Scientist: The target is the Ben and cat operon transcriptional regulator from Bacillota, a DNA-binding protein that controls genes. What are the two sequences?

Colleague: They are these, with residues numbered sequentially along each chain.
Target: MELRLLRYFLTVAKEQSFTKAAEQLYITQPTLSRQMAAFEEKLGVTLFIRSGKKVSLTDEGILLKRIERDNIDKYKKSL
Starting antibody Fv, VH (H:) and VL (L:): VH: EVQLQQSGVELVRAGSSVKMSCKASGYTFTRYYMNWVKQRPGQGLEWIGYNNPKHTEIAYNEKFKGKTTLTVDKSSSTAYMQLRSLTSEDSAVYFCARQSGASIFLQLKYWGQGTTLTVSS VL: DIQMTQIPSSLSASLGDRVSISCRASQDVEDYLNWYQQKPDGTIKLLIYFADILASGVPSRFSGSGSGTDYSLTISNLEQEDIATYFCQQADDDPWTFGGGTKLEIK

Co-folded model of the target and the binder:
């Protein structure tokens, strides 16, 4: 489950767009947005900044993007 | 508690400029975008733009480009909006409003009390 | 710019009533749709964001629904404090735009 959400996060970060990421992931944009908001809540941090349709990462999001998939527990500790 | 305290009523002559303030407290000023919204009597609400205090990123509604300048002073946790070349169409209540952090949903969660601007000819 | 059309522009109802306010966008706003309440003294509060998520501290008698271009705010069991003007706002694309507002009066 966390690996799927991490994959969604990385796809949004790469595309810089919830719409384009949702298309690539074969899910609806509202579904992706809700799951990413839930992911943020689970981690206890905010990962994204939206400016119009453009999406960028917070400092916490940049840190998460740099961390290998297997090291999610390390990310939580570094907060 | 998050609070946005706006500067007081402004009465100014047409053709002049005005600079109004929005002092933020109760949160880390640089973490959240500050937005500005115009409300004319009977016209509803118009989004003017935002300023990202962390990176000095600014966006304007095209309608307000050339009319407005958005700035921040990080040391006083204060956002400013300057309006230039004032006309009677600039008479309105102006709100500052903080976005709900880096929320995906871009809601304006905290609002100032508004600054009333009256432009006289 | 995405145009937001609110209907009705004004509404009169009785205490305890259930009312709905319509908001239509000129294009799909992908659920990036917020609702605000402006009290008679001019203060503004966030009620609903992302079409149907209730903001913290907002009574559950407020609810949002809709998708695509068509959204609504429903207020159940109207109370005196609900006298206000209600605005929808899209946050899908710049410039973010508001509906014209719905003024609610209690008879």
């Amino acid at each position: 489950m966390e690996l799927r959400l991490l994959r969604y996060f990385l796809t949004v970060a790469k595309e810089q767009s919830f719409t384009k990421a949702a298309e690539q992931l074969y899910i609806t944009q509202p579904t992706l947005s809700r799951q990413m908001a839930a992911f943020e809540e689970k981690l206890g941090v905010t990962l994204f900044i939206r400016s119009g349709k453009k999406v960028s990462l917070t400092d916490e999001g940049i840190l998460l993007k740099r961390i290998e998939r297997d090291n999610i527990d390390k990310y939580k500790k570094s907060l | 508690e998050v609070q946005l305290q706006q500067s007081g009523v402004e009465l100014v002559r047409a053709g002049s400029s005005v600079k109004m303030s929005c002092k933020a407290s109760g949160y880390t000023f640089t973490r959240y975008y500050m937005n500005w919204v115009k409300q004319r009597p009977g016209q509803g609400l118009e989004w003017i733009g935002y300023n990202n205090p962390k990176h000095t990123e600014i966006a304007y509604n095209e309608k307000f480009k050339g009319k407005t300048t958005l700035t921040v002073d990080k040391s006083s946790s204060t956002a400013y909006m300057q309006l230039r070349s004032l006309t009677s169409e600039d008479s309105a209540v102006y709100f500052c409003a903080r976005q709900s952090g880096a929320s995906i949903f871009l809601q304006l969660k905290y609002w100032g009390q508004g600054t009333t601007l009256t432009v006289s000819s | 710019d995405i145009q937001m059309t609110q209907i009705p522009s004004s509404l009169s109802a009785s205490l305890g009533d259930r009312v709905s306010i319509s908001c239509r966008a000129s294009q799909d706003v992908e659920d990036y749709l917020n609702w605000y309440q402006q009290k008679p003294d001019g203060t503004i509060k966030l009620l609903i964001y992302f079409a149907d998520i209730l903001a913290s501290g907002v009574p559950s008698r407020f609810s949002g629904s809709g998708s695509g271009t068509d959204y609504s705010l429903t207020i159940s069991n109207l109370e005196q404090e609900d006298i206000a003007t209600y605005f929808c706002q899209q946050a899908d694309d710049d410039p973010w735009t508001f509906g014209g507002g719905t003024k609610l009066e209690i008879k």

Scientist: Where does the antibody sit?

Colleague: On a patch built from target helix residues (F18, Q29 to E40), a strand (F48 to S51) and nearby loops. H:I104 lies among target F18, M36, A37, E40 and F48. The light chain faces target Q29 to R34 and reaches R50, G52 and K53. The patch has basic spots at target R34, R50 and K53, and acidic ones at E40, D59 and E60. All structures are modelled, and every gain, loss or neutral effect below is a computational estimate, not a measurement.

Scientist: Start with L:D94→I in CDR-L3. What does it do?

Colleague: The mutation is favored by the calculation, so it is carried forward. L:D94 packs against target G52, while L:I94 only grazes it. The contacts don't explain the gain.

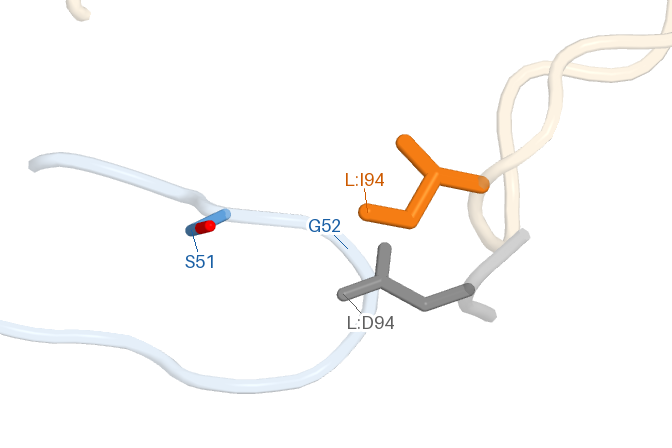
L:D94→I beside target S51 and G52, with the old side chain gray, the new one orange and the target's residues blue. Dashes in these pictures mark polar contacts in a single prediction; the description keeps to bonds found in a majority of the models.

Scientist: Next, a double variant: H:A102→Y in CDR-H3 with L:I53→W in CDR-L2.

Colleague: It is predicted to be very harmful, and the best design so far stays put. H:A102 lightly touches target T46, F48 and I49, and L:I53 brushes R34. With both larger aromatics in place, the model finds no reliable placement. Size may be the problem, but the pair can't say which mutation is at fault.

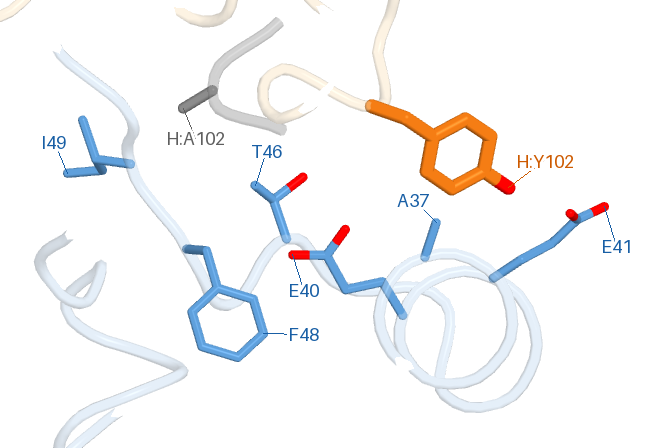
H:A102→Y laid onto the earlier design's pose, near target E40, T46, F48 and I49.

Scientist: And L:Y32→K in CDR-L1?

Colleague: A large predicted loss; it is dropped. L:Y32 hydrogen-bonds to target Q29 and S33 and packs against Q29 and R50. With lysine, no dependable arrangement emerges. A likely reason is charge: lysine gives up an aromatic ring and brings a positive charge close to target R50.

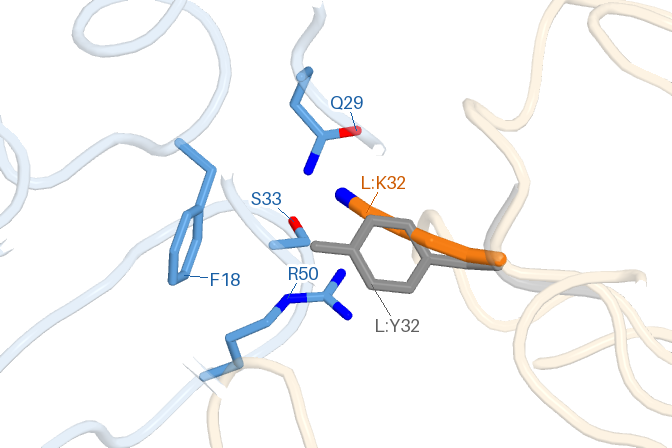
L:Y32→K laid onto the earlier design's pose, with target F18, Q29, S33 and R50.

Scientist: What about two CDR-H3 mutations together, H:I104→Y and H:L106→E?

Colleague: Binding is predicted to be badly impaired, so neither is kept. H:I104 packs among target F18, S33, M36, A37 and F48, and its backbone hydrogen-bonds to R50; H:L106 packs on R50. The variant has no trustworthy modelled interface. Polar groups may suit the greasy surroundings of H:I104 poorly, but the two effects can't be separated.

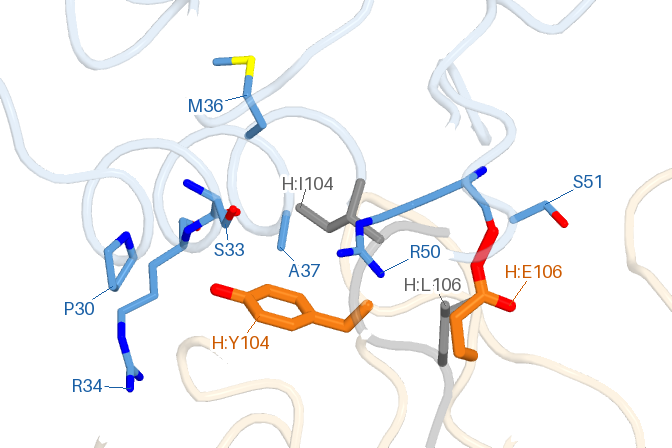
H:I104→Y and H:L106→E, with target residues including S33, M36, A37 and R50.

Scientist: L:E30→L, in CDR-L1?

Colleague: Strongly disfavored by the calculation, and not adopted. L:E30 packs on target Q29, a polar residue. Leucine can't offer its side chain for a hydrogen bond there, which may be why the model loses its confidence in the complex.

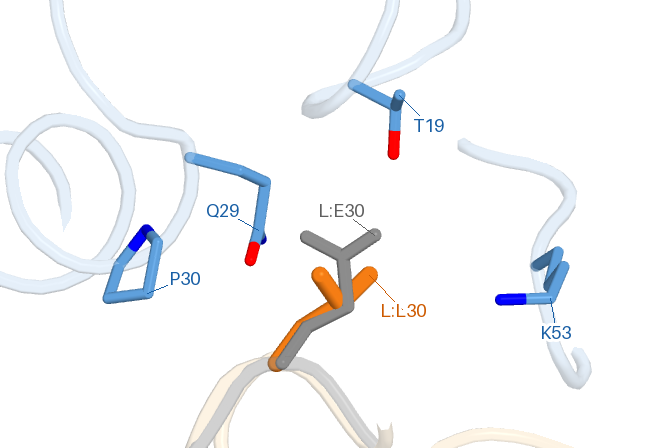
L:E30→L laid onto the earlier design's pose, near target T19, Q29, P30 and K53.

Scientist: Then H:L106→W in CDR-H3, paired with L:W96→T in CDR-L3.

Colleague: The modelled interface deteriorates severely, and the best design so far is unchanged. H:L106 packs on target R50 and L:W96 skims G52; afterwards neither has a well-defined position. One side chain grows and the other shrinks, so the blame can't be assigned.

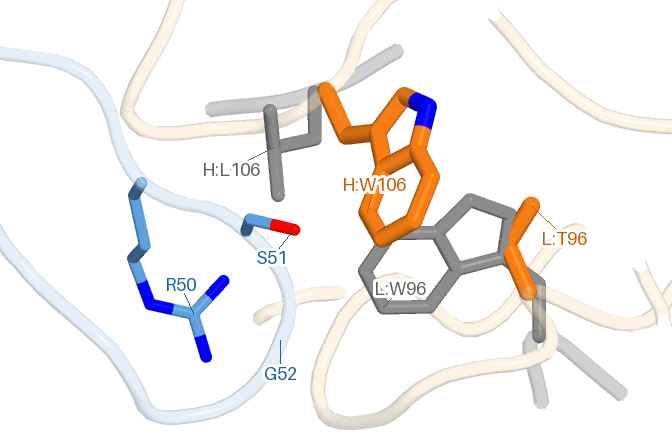
H:L106→W and L:W96→T around target R50, S51 and G52.

Scientist: H:S100→G in CDR-H3, together with L:E30→N in CDR-L1?

Colleague: A predicted gain, and both are carried forward. Position H:100 has no lasting target contact before or after. L:N30 still packs on target Q29 and now hydrogen-bonds to it, as a small polar side chain plausibly can. Elsewhere, H:S103 gains a hydrogen bond to the backbone of target F48, while L:Y32 lets go of Q29. The credit remains shared.

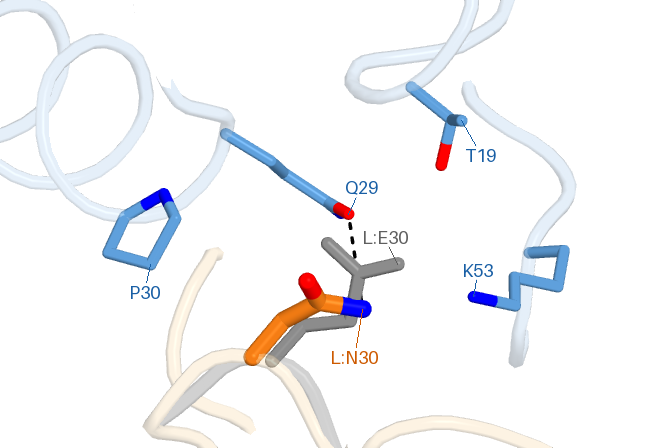
L:E30→N near target T19, Q29, P30 and K53.

Scientist: Now H:A102→S in CDR-H3, by itself.

Colleague: This one is predicted to be helpful, and serine stays. H:S102 makes only slight contact with target E40, but neighboring H:S103 now hydrogen-bonds to E40 and packs on F48. L:Y32 picks up a hydrogen bond to R50. In exchange, the salt bridge from H:K54 to target D59 and the backbone hydrogen bond from L:A91 to R50 disappear. A small polar residue seems to fit beside acidic E40.

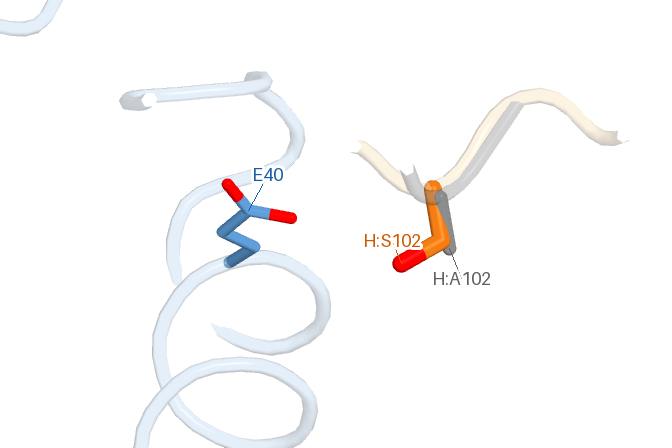
H:A102→S beside target E40.

Scientist: What happens with H:S103→T, right next door?

Colleague: It is predicted to be harmless, with no real change, so serine is retained. H:T103 keeps the side-chain hydrogen bond to the backbone of target F48 but loses its hydrogen bond to E40 and its packing on T46 and F48. L:A91 regains its backbone bond to R50, while L:Y32 loses its own bond there. Threonine still has a hydroxyl, which may be why the change is tolerated.

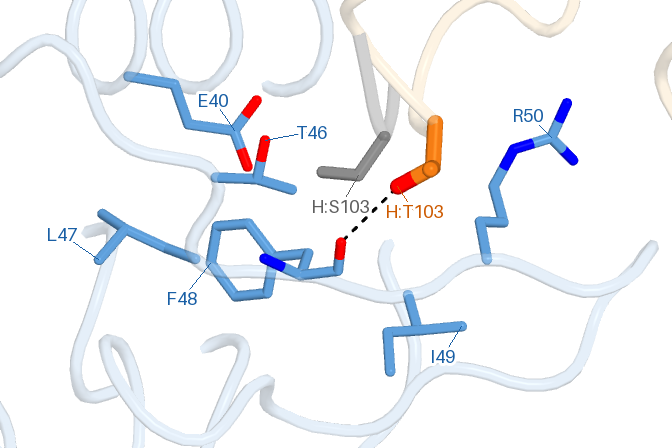
H:S103→T with target residues including E40, T46 and F48.

Scientist: H:S102→D, then?

Colleague: A large predicted loss, so the mutation is rejected. The serine sits lightly against target E40. Aspartate puts a second negative charge near that glutamate, and repulsion is the likely reason no convincing complex is modelled.

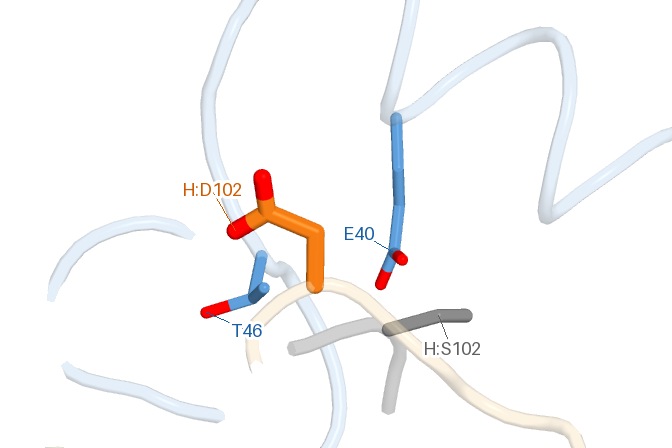
H:S102→D laid onto the earlier design's pose, with target E40 and T46.

Scientist: And L:A91→G in CDR-L3?

Colleague: It is disfavored, though less severely, and alanine remains. The contacts are mixed: L:G91 gains a backbone hydrogen bond to target R50 and H:S102 gains one to E40, but H:S103 loses its bond to E40 and its packing on F48. They don't settle why the balance is negative.

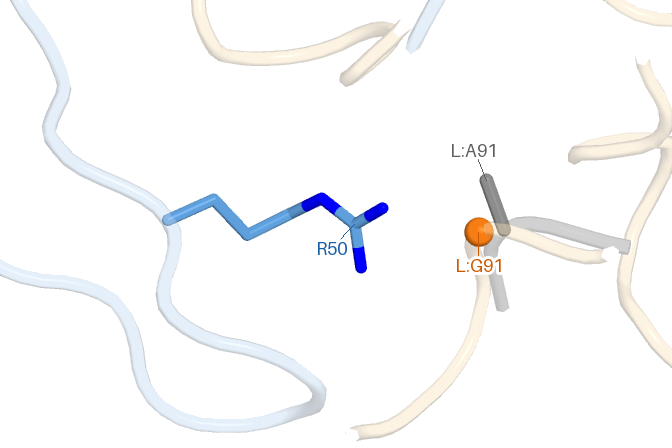
L:A91→G beside target R50.

Scientist: Back to CDR-H3 with H:I104→F.

Colleague: Binding is predicted to be greatly impaired; isoleucine stays. Phenylalanine packs on the same target residues, F18, S33, M36, A37, E40 and F48, but the backbone hydrogen bond to R50 is gone. So are the bonds from H:S103 to E40 and from L:N30 to Q29, although H:Y33 gains packing on I49, R50 and S51. The ring is probably too bulky to sit there without disturbing its neighbors.

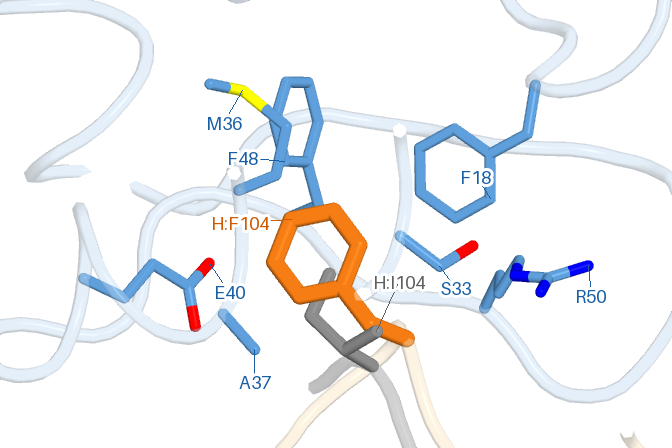
H:I104→F among target F18, M36, A37, F48 and R50.

Scientist: H:S103→P?

Colleague: The calculation predicts serious harm, and the mutation goes no further. H:S103 hydrogen-bonds to target E40 and to the backbone of F48, and packs on T46 and F48. Proline's side chain can't form hydrogen bonds, a plausible reason that the modelled complex falls apart when threonine's doesn't.

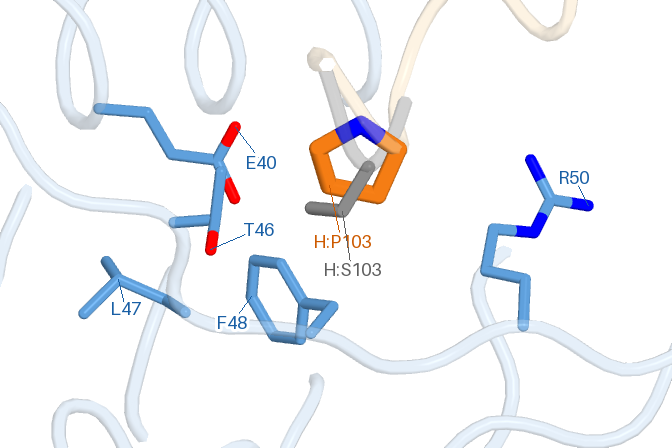
H:S103→P laid onto the earlier design's pose, near target E40, T46 and F48.

Scientist: Another pair: H:G100→S in CDR-H3, and L:Y32→K once more.

Colleague: Again a heavy predicted loss, and neither is accepted. L:Y32 now hydrogen-bonds to target S33 and R50, and the variant gives no reliable replacement for that. The lysine also fails alone in the earlier background, so charge near R50 remains a fair inference. What H:G100→S contributes is hidden.

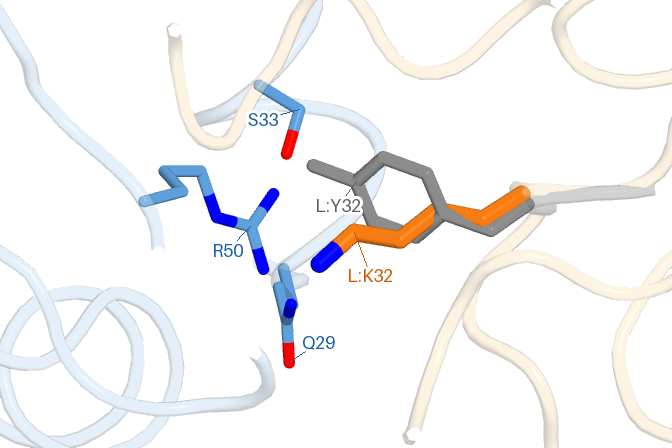
L:Y32→K laid onto the earlier design's pose, with target Q29, S33 and R50.

Scientist: In CDR-H2, H:N52→L and H:H55→Y together?

Colleague: The modelled interface improves, and both join the best design so far. Neither original residue holds a steady target contact. H:L52 now packs on target I49, nonpolar against nonpolar. H:Y55 packs on I49, T58 and D59 and hydrogen-bonds to the backbone of D59. Salt bridges also appear from H:R31 to E60 and from H:K54 to D59, while H:S103 loses its packing on F48. The new contacts plausibly account for the gain, but don't divide it between the two.

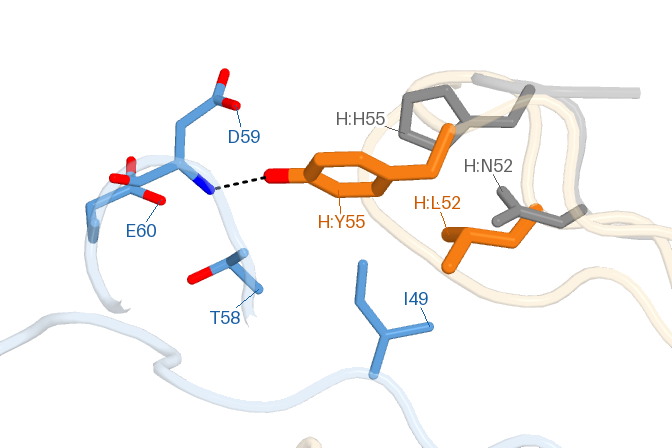
H:N52→L and H:H55→Y around target I49, T58, D59 and E60.

Scientist: H:Y33→Q in CDR-H1 with H:F105→L in CDR-H3?

Colleague: Essentially neutral in the prediction, so the pair isn't taken up. H:Y33 gives up its hydrogen bond to the backbone of target R50, and glutamine scarcely reaches that residue. H:L105 keeps the packing on A37, as another nonpolar side chain can. The salt bridges to D59 and E60 vanish, while H:Y50 bonds to S51 instead of the backbone of R50. Opposing effects could be hiding in the pair.

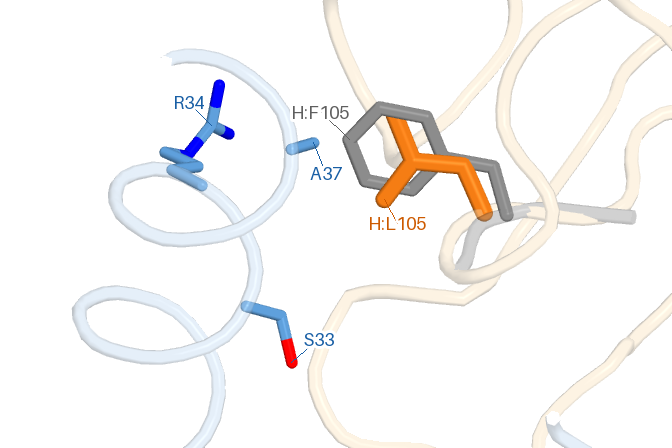
H:F105→L near target S33, R34 and A37.

Scientist: Now H:I104→T.

Colleague: Strongly disfavored, so isoleucine holds its place. Threonine keeps packing on target F18, M36 and F48 but loses S33, A37, E40 and the backbone hydrogen bond to R50. The backbone bonds from L:A91 and L:D92 to R50 go too. Threonine is smaller and more polar, so it probably fills this largely nonpolar spot less well.

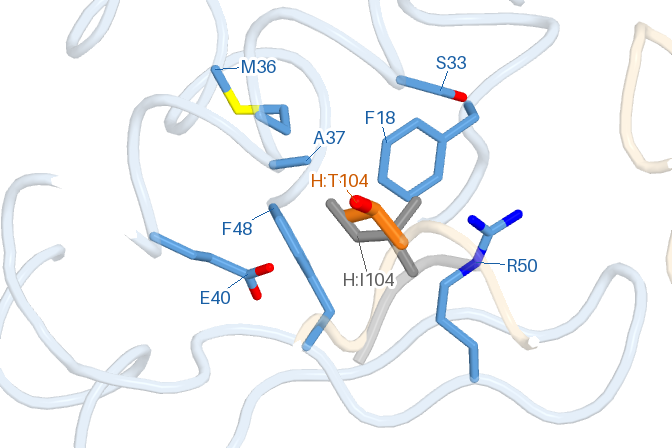
H:I104→T among target F18, S33, M36, A37 and F48.

Scientist: Last one: H:F105→S.

Colleague: A predicted loss, of moderate rather than drastic size, and phenylalanine stays. Its packing on target A37 vanishes, and serine finds no steady contact. H:S103 gains a backbone hydrogen bond to E40, which evidently doesn't compensate. Losing nonpolar surface is the likely cause.

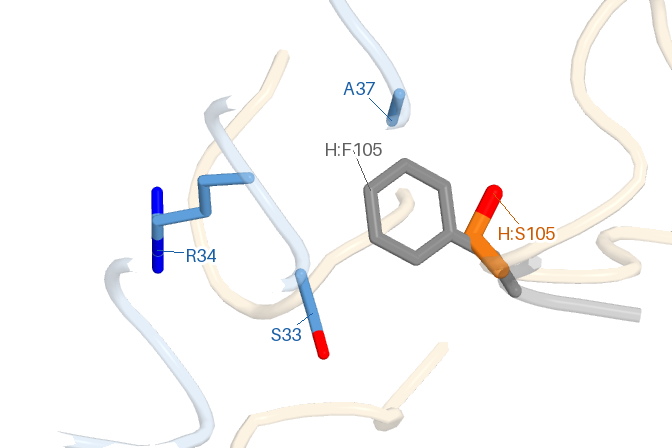
H:F105→S near target S33, R34 and A37.

Scientist: So which design comes out on top?

Colleague: The one carrying L:D94→I, H:S100→G, L:E30→N, H:A102→S, H:N52→L and H:H55→Y. It is predicted to be far better than the start.
Final design: VH: EVQLQQSGVELVRAGSSVKMSCKASGYTFTRYYMNWVKQRPGQGLEWIGYNLPKYTEIAYNEKFKGKTTLTVDKSSSTAYMQLRSLTSEDSAVYFCARQGGSSIFLQLKYWGQGTTLTVSS VL: DIQMTQIPSSLSASLGDRVSISCRASQDVNDYLNWYQQKPDGTIKLLIYFADILASGVPSRFSGSGSGTDYSLTISNLEQEDIATYFCQQADDIPWTFGGGTKLEIK

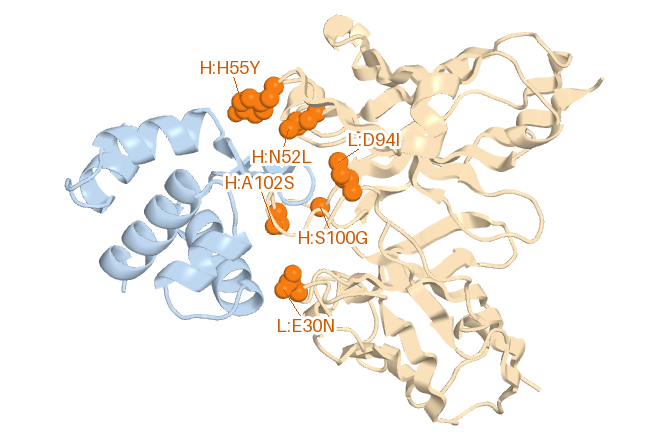
The whole final complex, with the target pale blue, the binder pale orange, and the side chains that differ from the start as orange spheres.

Scientist: What does this target want from a binder?

Colleague: The predictions favor isoleucine at H:104, in the nonpolar pocket around target F18, M36, A37 and F48; phenylalanine and threonine each fail there alone. Beside it, H:105 should be nonpolar, to cover A37. H:103 needs a hydroxyl, from serine or threonine, and not proline. H:102 should be small and uncharged near E40: serine helps and aspartate hurts.

On the light chain, tyrosine suits L:32, and lysine should be kept away from R50. L:30 seems to want a polar side chain facing Q29; asparagine looks good, though it arrives with H:S100→G. L:D31 and L:D52 pair with R34, and L:D92 with K53, so those acids look worth keeping, though none is tested. Alanine beats glycine at L:91, and isoleucine beats aspartate at L:94, both for unclear reasons.

In CDR-H2, leucine at H:52 and tyrosine at H:55 extend the contact to I49, T58 and D59, but their benefit is known only jointly. Leucine at H:106 packs on R50, and its replacements fail only in pairs, so its importance is likely rather than shown.